Designing a nanobody against a PIN domain protein

The target is a PIN domain-containing protein from Adlercreutzia equolifaciens, possibly one domain of it. The site lies mainly near its C-terminus, where helices, loops and a strand present hydrophobic side chains, exposed backbone and charged groups.

Target sequence: MRVLVDTDVWLDVALGRDGHDASLAALYGCIDDGIVMTAAATTLRDAFTIASAADGCTIAYEMLERLMDLAEILPVDSIVCRSALQLRLSSYGDSIIAACARTESIDLVITRNTEPFLSLGIPASTPDEFIEKLGFTAIELGAL

Starting nanobody: EVQLVESGGGLVQAGGSLRLSCVASGITVSTDTLAWYRQPPGNERDWVATITPSKIYYADSVKGRFTVSRDNAKNTLYLQMNSLEPEDTATYYCWDNKNIIWGQGTLVTVSS

A model of the two together, with the target as the first chain:
């Protein structure tokens, strides 16, 4: 099984944002169950920009190193970009992620905002919904 | 055990109607996000429709002709297909987003 982890889920973990516990549990659940994690190449740029603004450049590069250790990076070439242009979501970043999901045989997008992907017929779950499928909760992870 | 079993496929004339059923076990159809996909012969699987607890989404190619519904008492998802066209010929699959599972599919053939 191959999942595409959206930018906001990576940032929840890296920056300790609201939703950190659920997003972290989703990442660990992928590792434990041998689920292949992926990220769009544009996620690297977007995550770096936000993390650098919050915690500085050195921390942002360390985060990217860990992200690329955990996830296969999906290409964003001219074909993906043109496909994304045709999708016309309210965020072009979301359109790129949706185009990557179609091109790269992604079974599920893990994101805090599922509606854009579901509206295009792309399977999508929040971290909380995903960890319920895996049998994890924030409380159970805290107990570990 | 979680299972999805599609039925109701068959041969129908263009302009006709057909209702597909997806009987679920091990899940609760009323609270899950479920979808219909189809695979035309020799082609990739295409999205048809998605039903969430609050919204229903349709592919542009089926809007106004197809309707998704559910019967919570029977734990069943339906696809009502009206004004069928030969391009609607495909194997139709039920999908459960929460458990990440497919049904076995049911074949619909639309003849002109």
């Amino acid at each position: 099984m191959r999942v595409l982890v959206d930018t906001d889920v990576w940032l929840d973990v890296a920056l300790g944002r609201d939703g950190h516990d659920a997003s972290l549990a989703a990442l660990y659940g992928c590792i434990d169950d041998g689920i292949v994690m992926t990220a769009a190449a544009t996620t690297l740029r977007d995550a770096f920009t936000i993390a650098s603004a919050a915690d500085g450049c050195t921390i942002a590069y360390e985060m990217l190193e860990r992200l690329m250790d955990l996830a296969e990076i999906l290409p964003v070439d001219s074909i993906v970009c043109r496909s994304a242009l045709q999708l016309r979501l309210s965020s072009y970043g979301d359109s790129i992620i949706a185009a990557c999901a179609r091109t790269e045989s992604i079974d599920l997008v893990i994101t805090r905002n599922t509606e854009p992907f579901l509206s295009l017929g792309i399977p999508a779950s929040t971290p909380d919904e995903f960890i319920e499928k895996l049998g994890f909760t924030a409380i159970e992870l805290g107990a570990l | 055990e979680v299972q999805l079993v599609e039925s109701g496929g068959g041969l129908v004339q263009a302009g006709g109607s057909l209702r597909l059923s997806c009987v679920a076990s091990g899940i609760t159809v009323s609270t899950d996000t479920l979808a219909w996909y189809r695979q035309p012969p020799g082609n990739e699987r295409d999205w048809v429709a998605t039903i969430t607890p609050s919204k229903i989404y349709y592919a542009d190619s089926v809007k106004g002709r197809f309707t998704v519904s559910r019967d919570n008492a029977k734990n069943t998802l339906y696809l009502q297909m009206n004004s069928l066209e030969p391009e609607d010929t495909a194997t139709y699959y039920c999908w459960d987003n929460k458990n990440i599972i497919w049904g076995q599919g049911t074949l619909v053939t639309v003849s002109s």

Residues are numbered sequentially along each chain, without an antibody numbering scheme. Every structure and binding outcome here is computed, and nothing is measured.

At the start, the nanobody's CDR1 touches target L118, its CDR2 meets target E115, L118 and S119, and its CDR3 reaches target M1, L108 and residues from P123 to K133. Framework W47 lies against target S119, L120 and G121, and framework Y37 hydrogen-bonds to that glycine's backbone. Each design edits the current lead, initially this nanobody, and is compared with it.

1. What do Y57Q and W95Y do together? In CDR2, Y57 hydrogen-bonds to target E115 and rests on L118 and S119, while W95 in CDR3 covers target P123. Predicted affinity falls sharply, and the edits are dropped. No reliable binding arrangement emerges. Both replacements offer less nonpolar surface, but their effects cannot be separated.

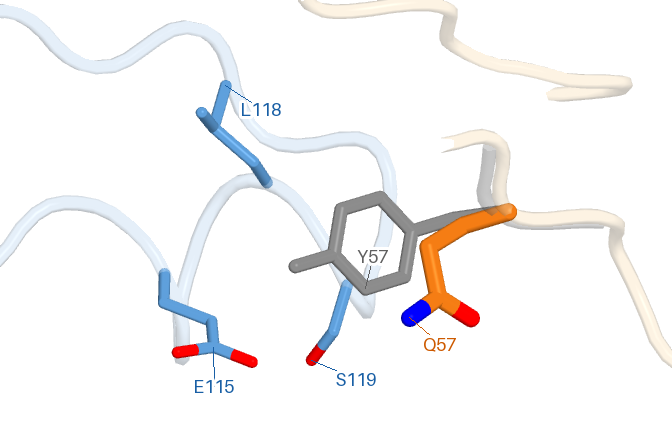
Y57Q overlaid on the earlier pose near target E115, L118 and S119, with the old side chain gray, the new one orange and target residues blue. Throughout, dashed lines are the polar contacts of just the one model drawn; the description keeps to bonds found in a majority of the models.

2. How does the nanobody respond to K55E and I100L? K55 in CDR2 forms a salt bridge with target E115, and I100 in CDR3 sits against target M1, L108, F130 and K133. Predicted affinity increases, making this the current lead. E55 hardly reaches E115, L100 keeps its predecessor's partners except F130, and nanobody N97 loses a hydrogen bond to target S125. These losses do not explain the gain, though leucine's shape may suit this greasy patch.

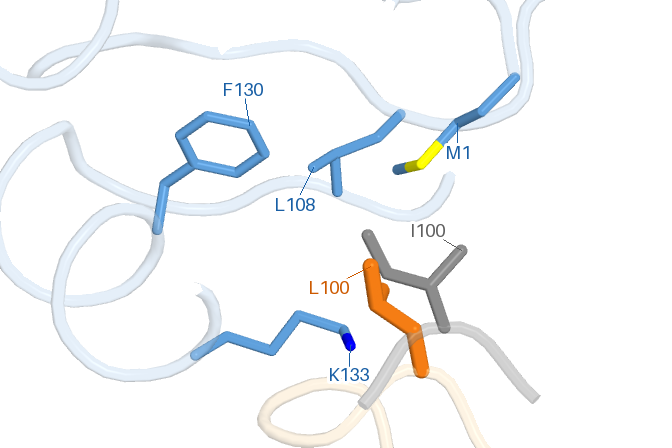
I100L with target M1, L108, F130 and K133.

3. What follows from Y57S and N97W? Y57 meets target E115, L118 and S119, and N97 in CDR3 hydrogen-bonds to the backbone of target A124. The design is predicted to bind much more weakly and is set aside. Its placement is uncertain. Serine may leave a gap, and tryptophan may crowd the backbone.

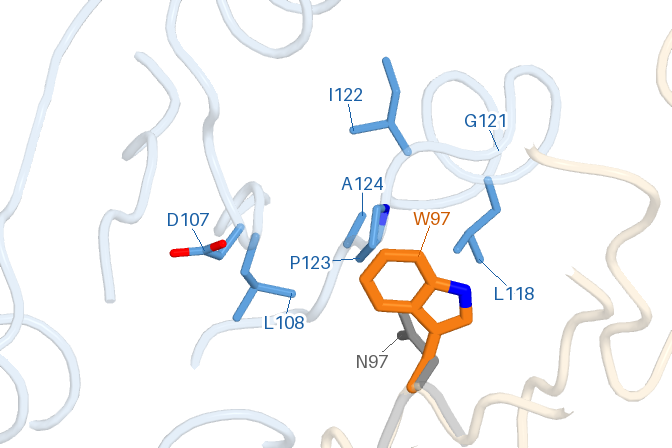
N97W overlaid on the earlier pose near target L118, G121, P123 and A124.

4. What is the effect of T52N with L100D? T52 in CDR2 only grazes target E115 and L118, whereas L100 nestles against target M1, L108 and K133. The pair is expected to reduce affinity greatly, so the lead stands. The model finds no convincing complex. Burying aspartate among hydrophobic side chains is a plausible cost, although T52N may contribute.

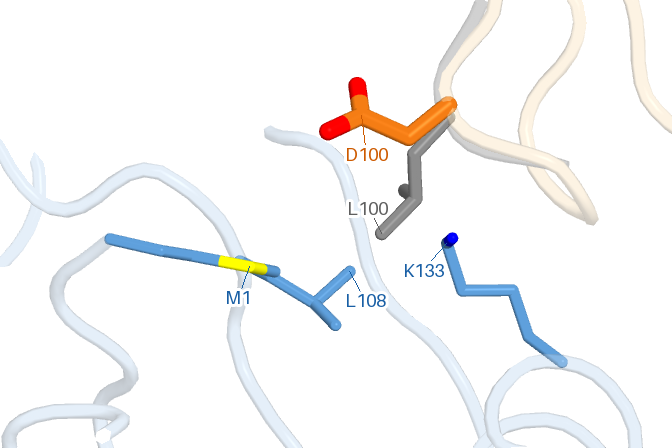
L100D overlaid on the earlier pose beside target M1, L108 and K133.

5. How do Y57F and L100I fare? The hydroxyl of Y57 bonds to target E115, and L100 touches target M1, L108 and K133. Predicted affinity decreases steeply, and neither edit is kept. F57 still lies on L118 and S119 but cannot make the hydrogen bond, I100 misses L108, and nanobody E55 now sits close to the like-charged E115. Lost contacts and repulsion may add up.

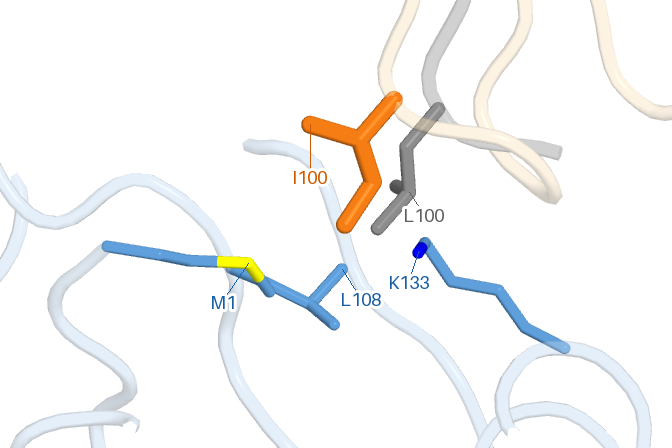
L100I with target M1, L108 and K133.

6. What happens with the aromatic edits S54W and L100F? S54 in CDR2 barely reaches target E115, and L100 occupies the target's M1, L108 and K133 patch. The edits are predicted to diminish binding and are discarded. The nanobody docks differently, with W54 taking over that patch and F100 moving to target R102 and T103. The patch seems to attract hydrophobic groups, even from another loop.

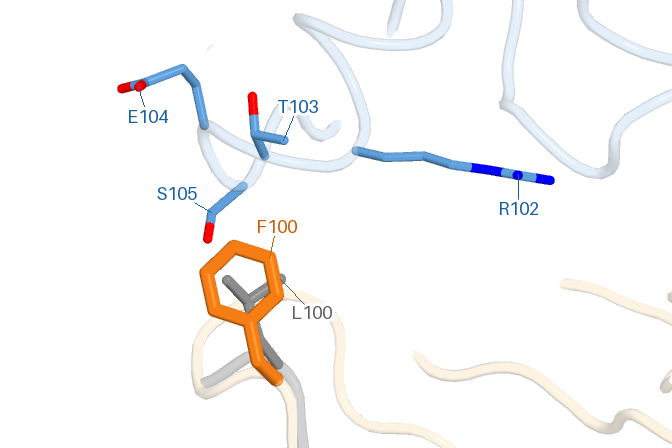
L100F with the old binder overlaid on the new pose, near target R102, T103, E104 and S105.

7. Where do Y57L and N99R take the design? Y57 spans target E115, L118 and S119, while N99 in CDR3 just brushes target K133. Predicted affinity falls a long way, leaving the lead unchanged. No dependable pose is found. Leucine lacks tyrosine's flat ring and hydroxyl, which may matter, but the arginine's part is unresolved.

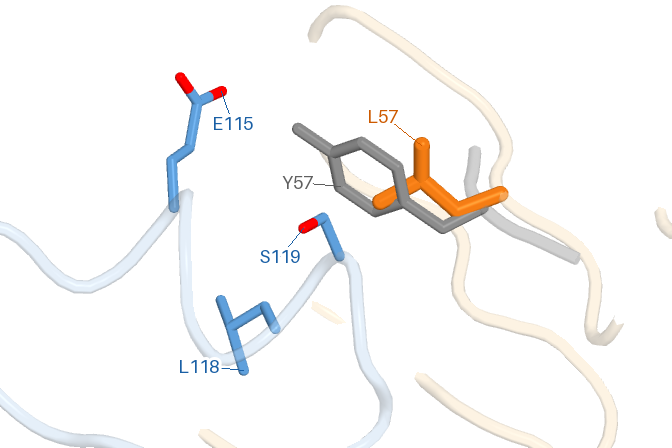
Y57L beside target E115, L118 and S119.

8. What comes of N97T and L100I in CDR3? N97 bonds to the backbone of target A124, and L100 contacts target M1, L108 and K133. This combination is expected to reduce affinity severely and is not retained. The nanobody has no well-defined placement. Threonine may fail to reach the backbone, and both new residues branch near the main chain, possibly straining the loop.

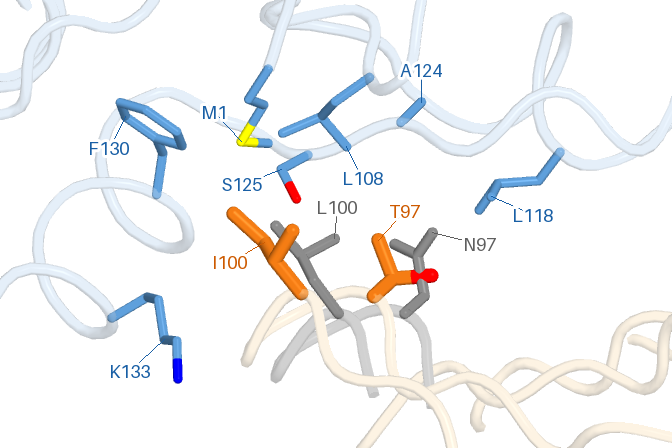
L100I and N97T with target M1, L108, A124, S125 and K133.

9. How does T33I combine with L100I? T33 in CDR1 leans on target L118, and L100 on target M1, L108 and K133. The design is predicted to bind more weakly, so the lead stays. Both isoleucines keep the same partners, and the contacts offer no explanation.

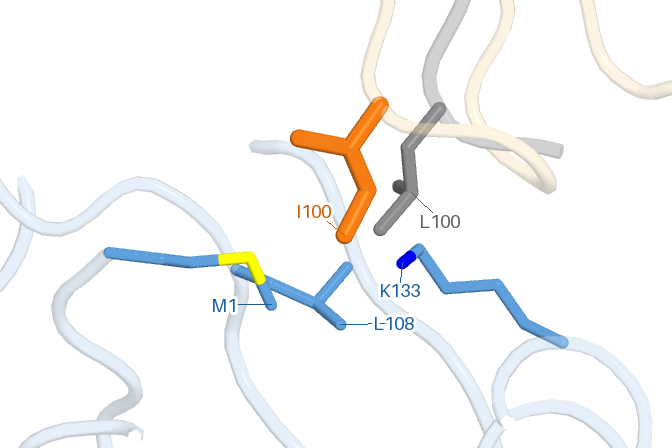
L100I against target M1, L108 and K133.

10. What do Y57T and N99W bring? Y57 contacts target E115, L118 and S119, and N99 skims target K133. Predicted affinity decreases markedly, and the edits go no further. The complex cannot be modelled with confidence. Threonine is probably too short to stand in for tyrosine, though the bulky W99 could also interfere.

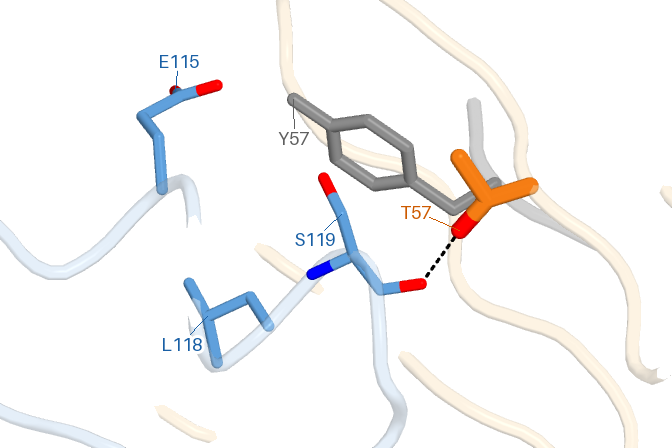
Y57T near target E115, L118 and S119.

11. What changes with W95L and K98H in CDR3? W95 covers target P123, while K98, which began in a salt bridge with target E132, now only grazes E132 and K133. Predicted affinity rises, and this becomes the current lead. L95 scarcely touches P123, but H98 hydrogen-bonds to target S125 and lies against E129 and K133. Nanobody N97 settles onto target P123, T50 onto target L118, and L100 trades target K133 for D107. The loop may seat better, through either edit or both.

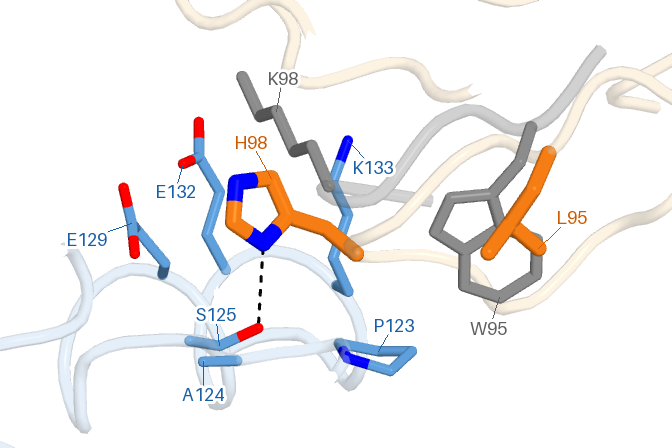
K98H and W95L with target P123, S125, E129, E132 and K133.

12. How do Y57S and L100T affect this lead? Y57 now rests on target L118 and S119 without its hydrogen bond, and L100 touches target M1, D107, L108 and P123. They are predicted to diminish binding greatly and are left behind. No trustworthy pose results. Small polar residues probably cover these surfaces poorly.

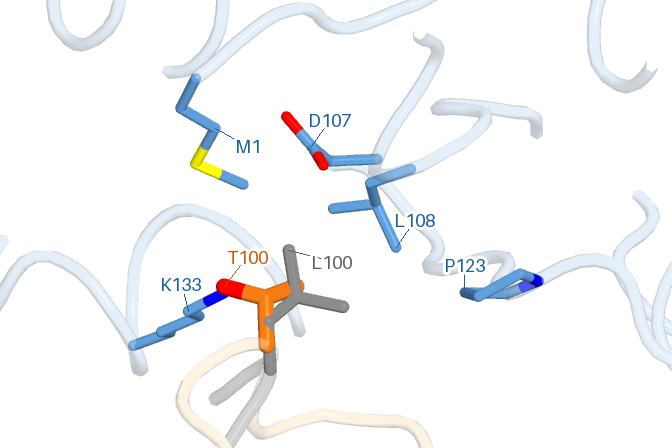
L100T among target M1, D107, L108, P123 and K133.

13. What about T50S and S54T in CDR2? T50 presses on target L118, and S54 is at the edge of target E115. Predicted affinity falls, so the lead is unchanged. S50 hardly touches L118, and T54 stays marginal. Losing threonine's methyl group at position 50 may loosen the packing.

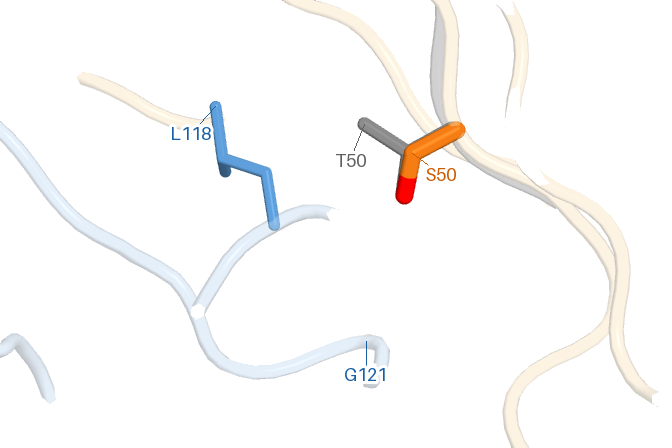
T50S near target L118 and G121.

14. What results from E55K and N99R? E55 has little contact with target E115, and N99 now lies against target K133. The edits are expected to enhance affinity, and both enter the current lead. K55 restores the salt bridge to E115. R99 hydrogen-bonds to the backbone of K133 and packs against it and target L134, despite the nearby positive charge. Nanobody D32 also meets K133, while T33 and T50 leave target L118 and L100 leaves target L108. The new polar contacts plausibly outweigh these losses. Since arginine is tolerated here, Y57L looks the likelier problem in design 7.

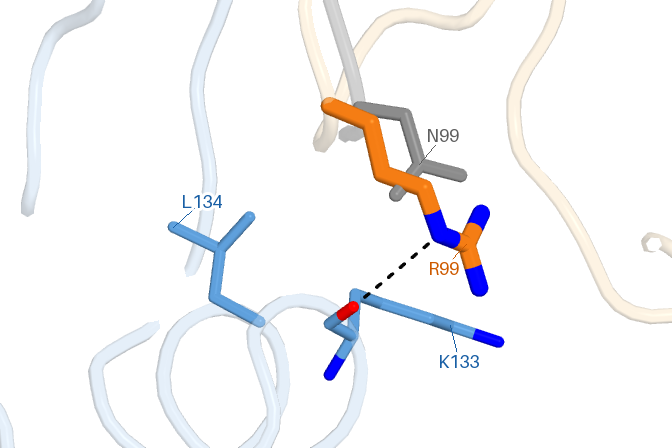
N99R with target K133 and L134.

15. How do D32S and T52V play out? D32 in CDR1 forms a salt bridge with target K133, and T52 barely meets target L118. Predicted affinity decreases sharply, and the lead is retained. S32 has no stable partner, and V52 remains peripheral. R99 loses its backbone bond to K133, while H98 swaps packing on that residue for a backbone hydrogen bond and T33 returns to L118. D32 may hold the target's lysine in place and offset the charge of R99.

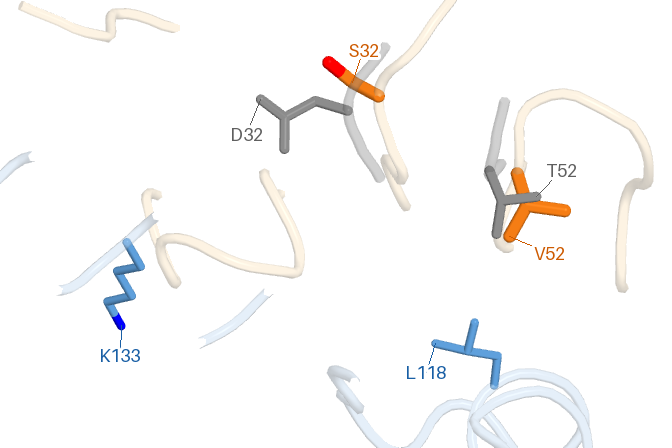
D32S and T52V with target L118 and K133.

16. What do H98R and L100F do in CDR3? H98 bonds to target S125 and touches E129 and K133, while L100 fits against target M1, D107 and P123. The design is predicted to bind far more weakly and is not adopted. Its pose is unresolved. Both replacements may be too large, and arginine adds positive charge near K133.

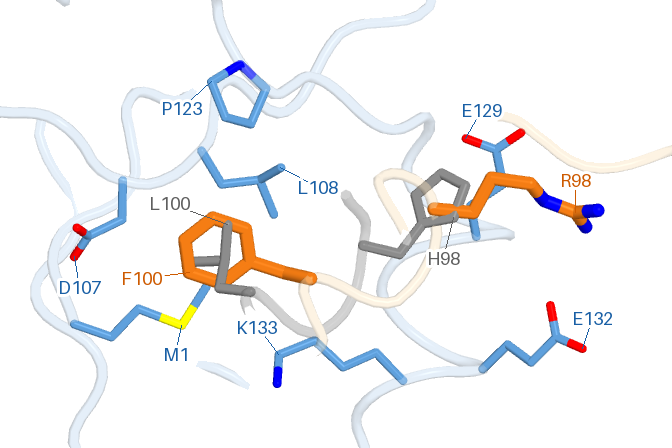
H98R and L100F near target M1, D107, P123, E129 and K133.

The best design overall is design 14. It carries W95L, K98H, N99R and I100L, with K55 restored. Its modelled interface is confident, and it is predicted to bind much more tightly than the starting nanobody.

Final sequence: EVQLVESGGGLVQAGGSLRLSCVASGITVSTDTLAWYRQPPGNERDWVATITPSKIYYADSVKGRFTVSRDNAKNTLYLQMNSLEPEDTATYYCLDNHRLIWGQGTLVTVSS

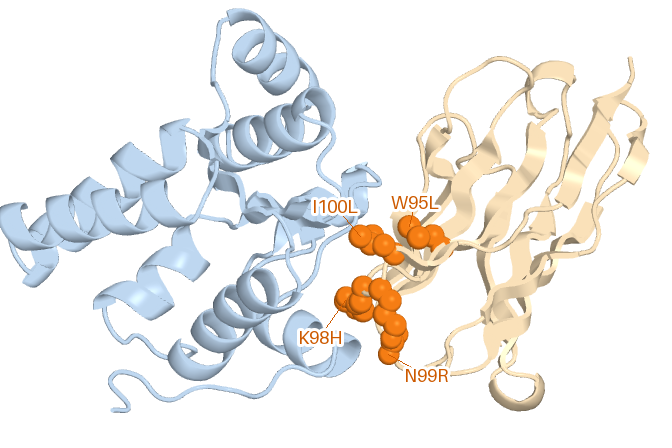
The whole final complex, with the target pale blue, the binder pale orange and side chains that differ from the start as orange spheres.

Because the edits come in pairs, individual preferences remain inferences. The predictions favor a binder with tyrosine at 57 lying across target E115, L118 and S119, and lysine at 55 pairing with E115. Framework Y37 and W47, never edited, cover the target's S119 to G121 stretch. In CDR3, the favored residues are asparagine at 97 for the backbone of target A124, a compact polar histidine at 98 for target S125, and leucine at 100 for the patch around target M1 and P123, while leucine suffices at 95. Around target K133, they favor an acidic D32 together with a long R99 that reaches the backbone.

The predictions argue against replacing the binder's Y57 or N97, removing the charge at 32, or putting polar, aromatic or beta-branched side chains at 100. Every design that makes one of these edits has lower predicted affinity than its lead.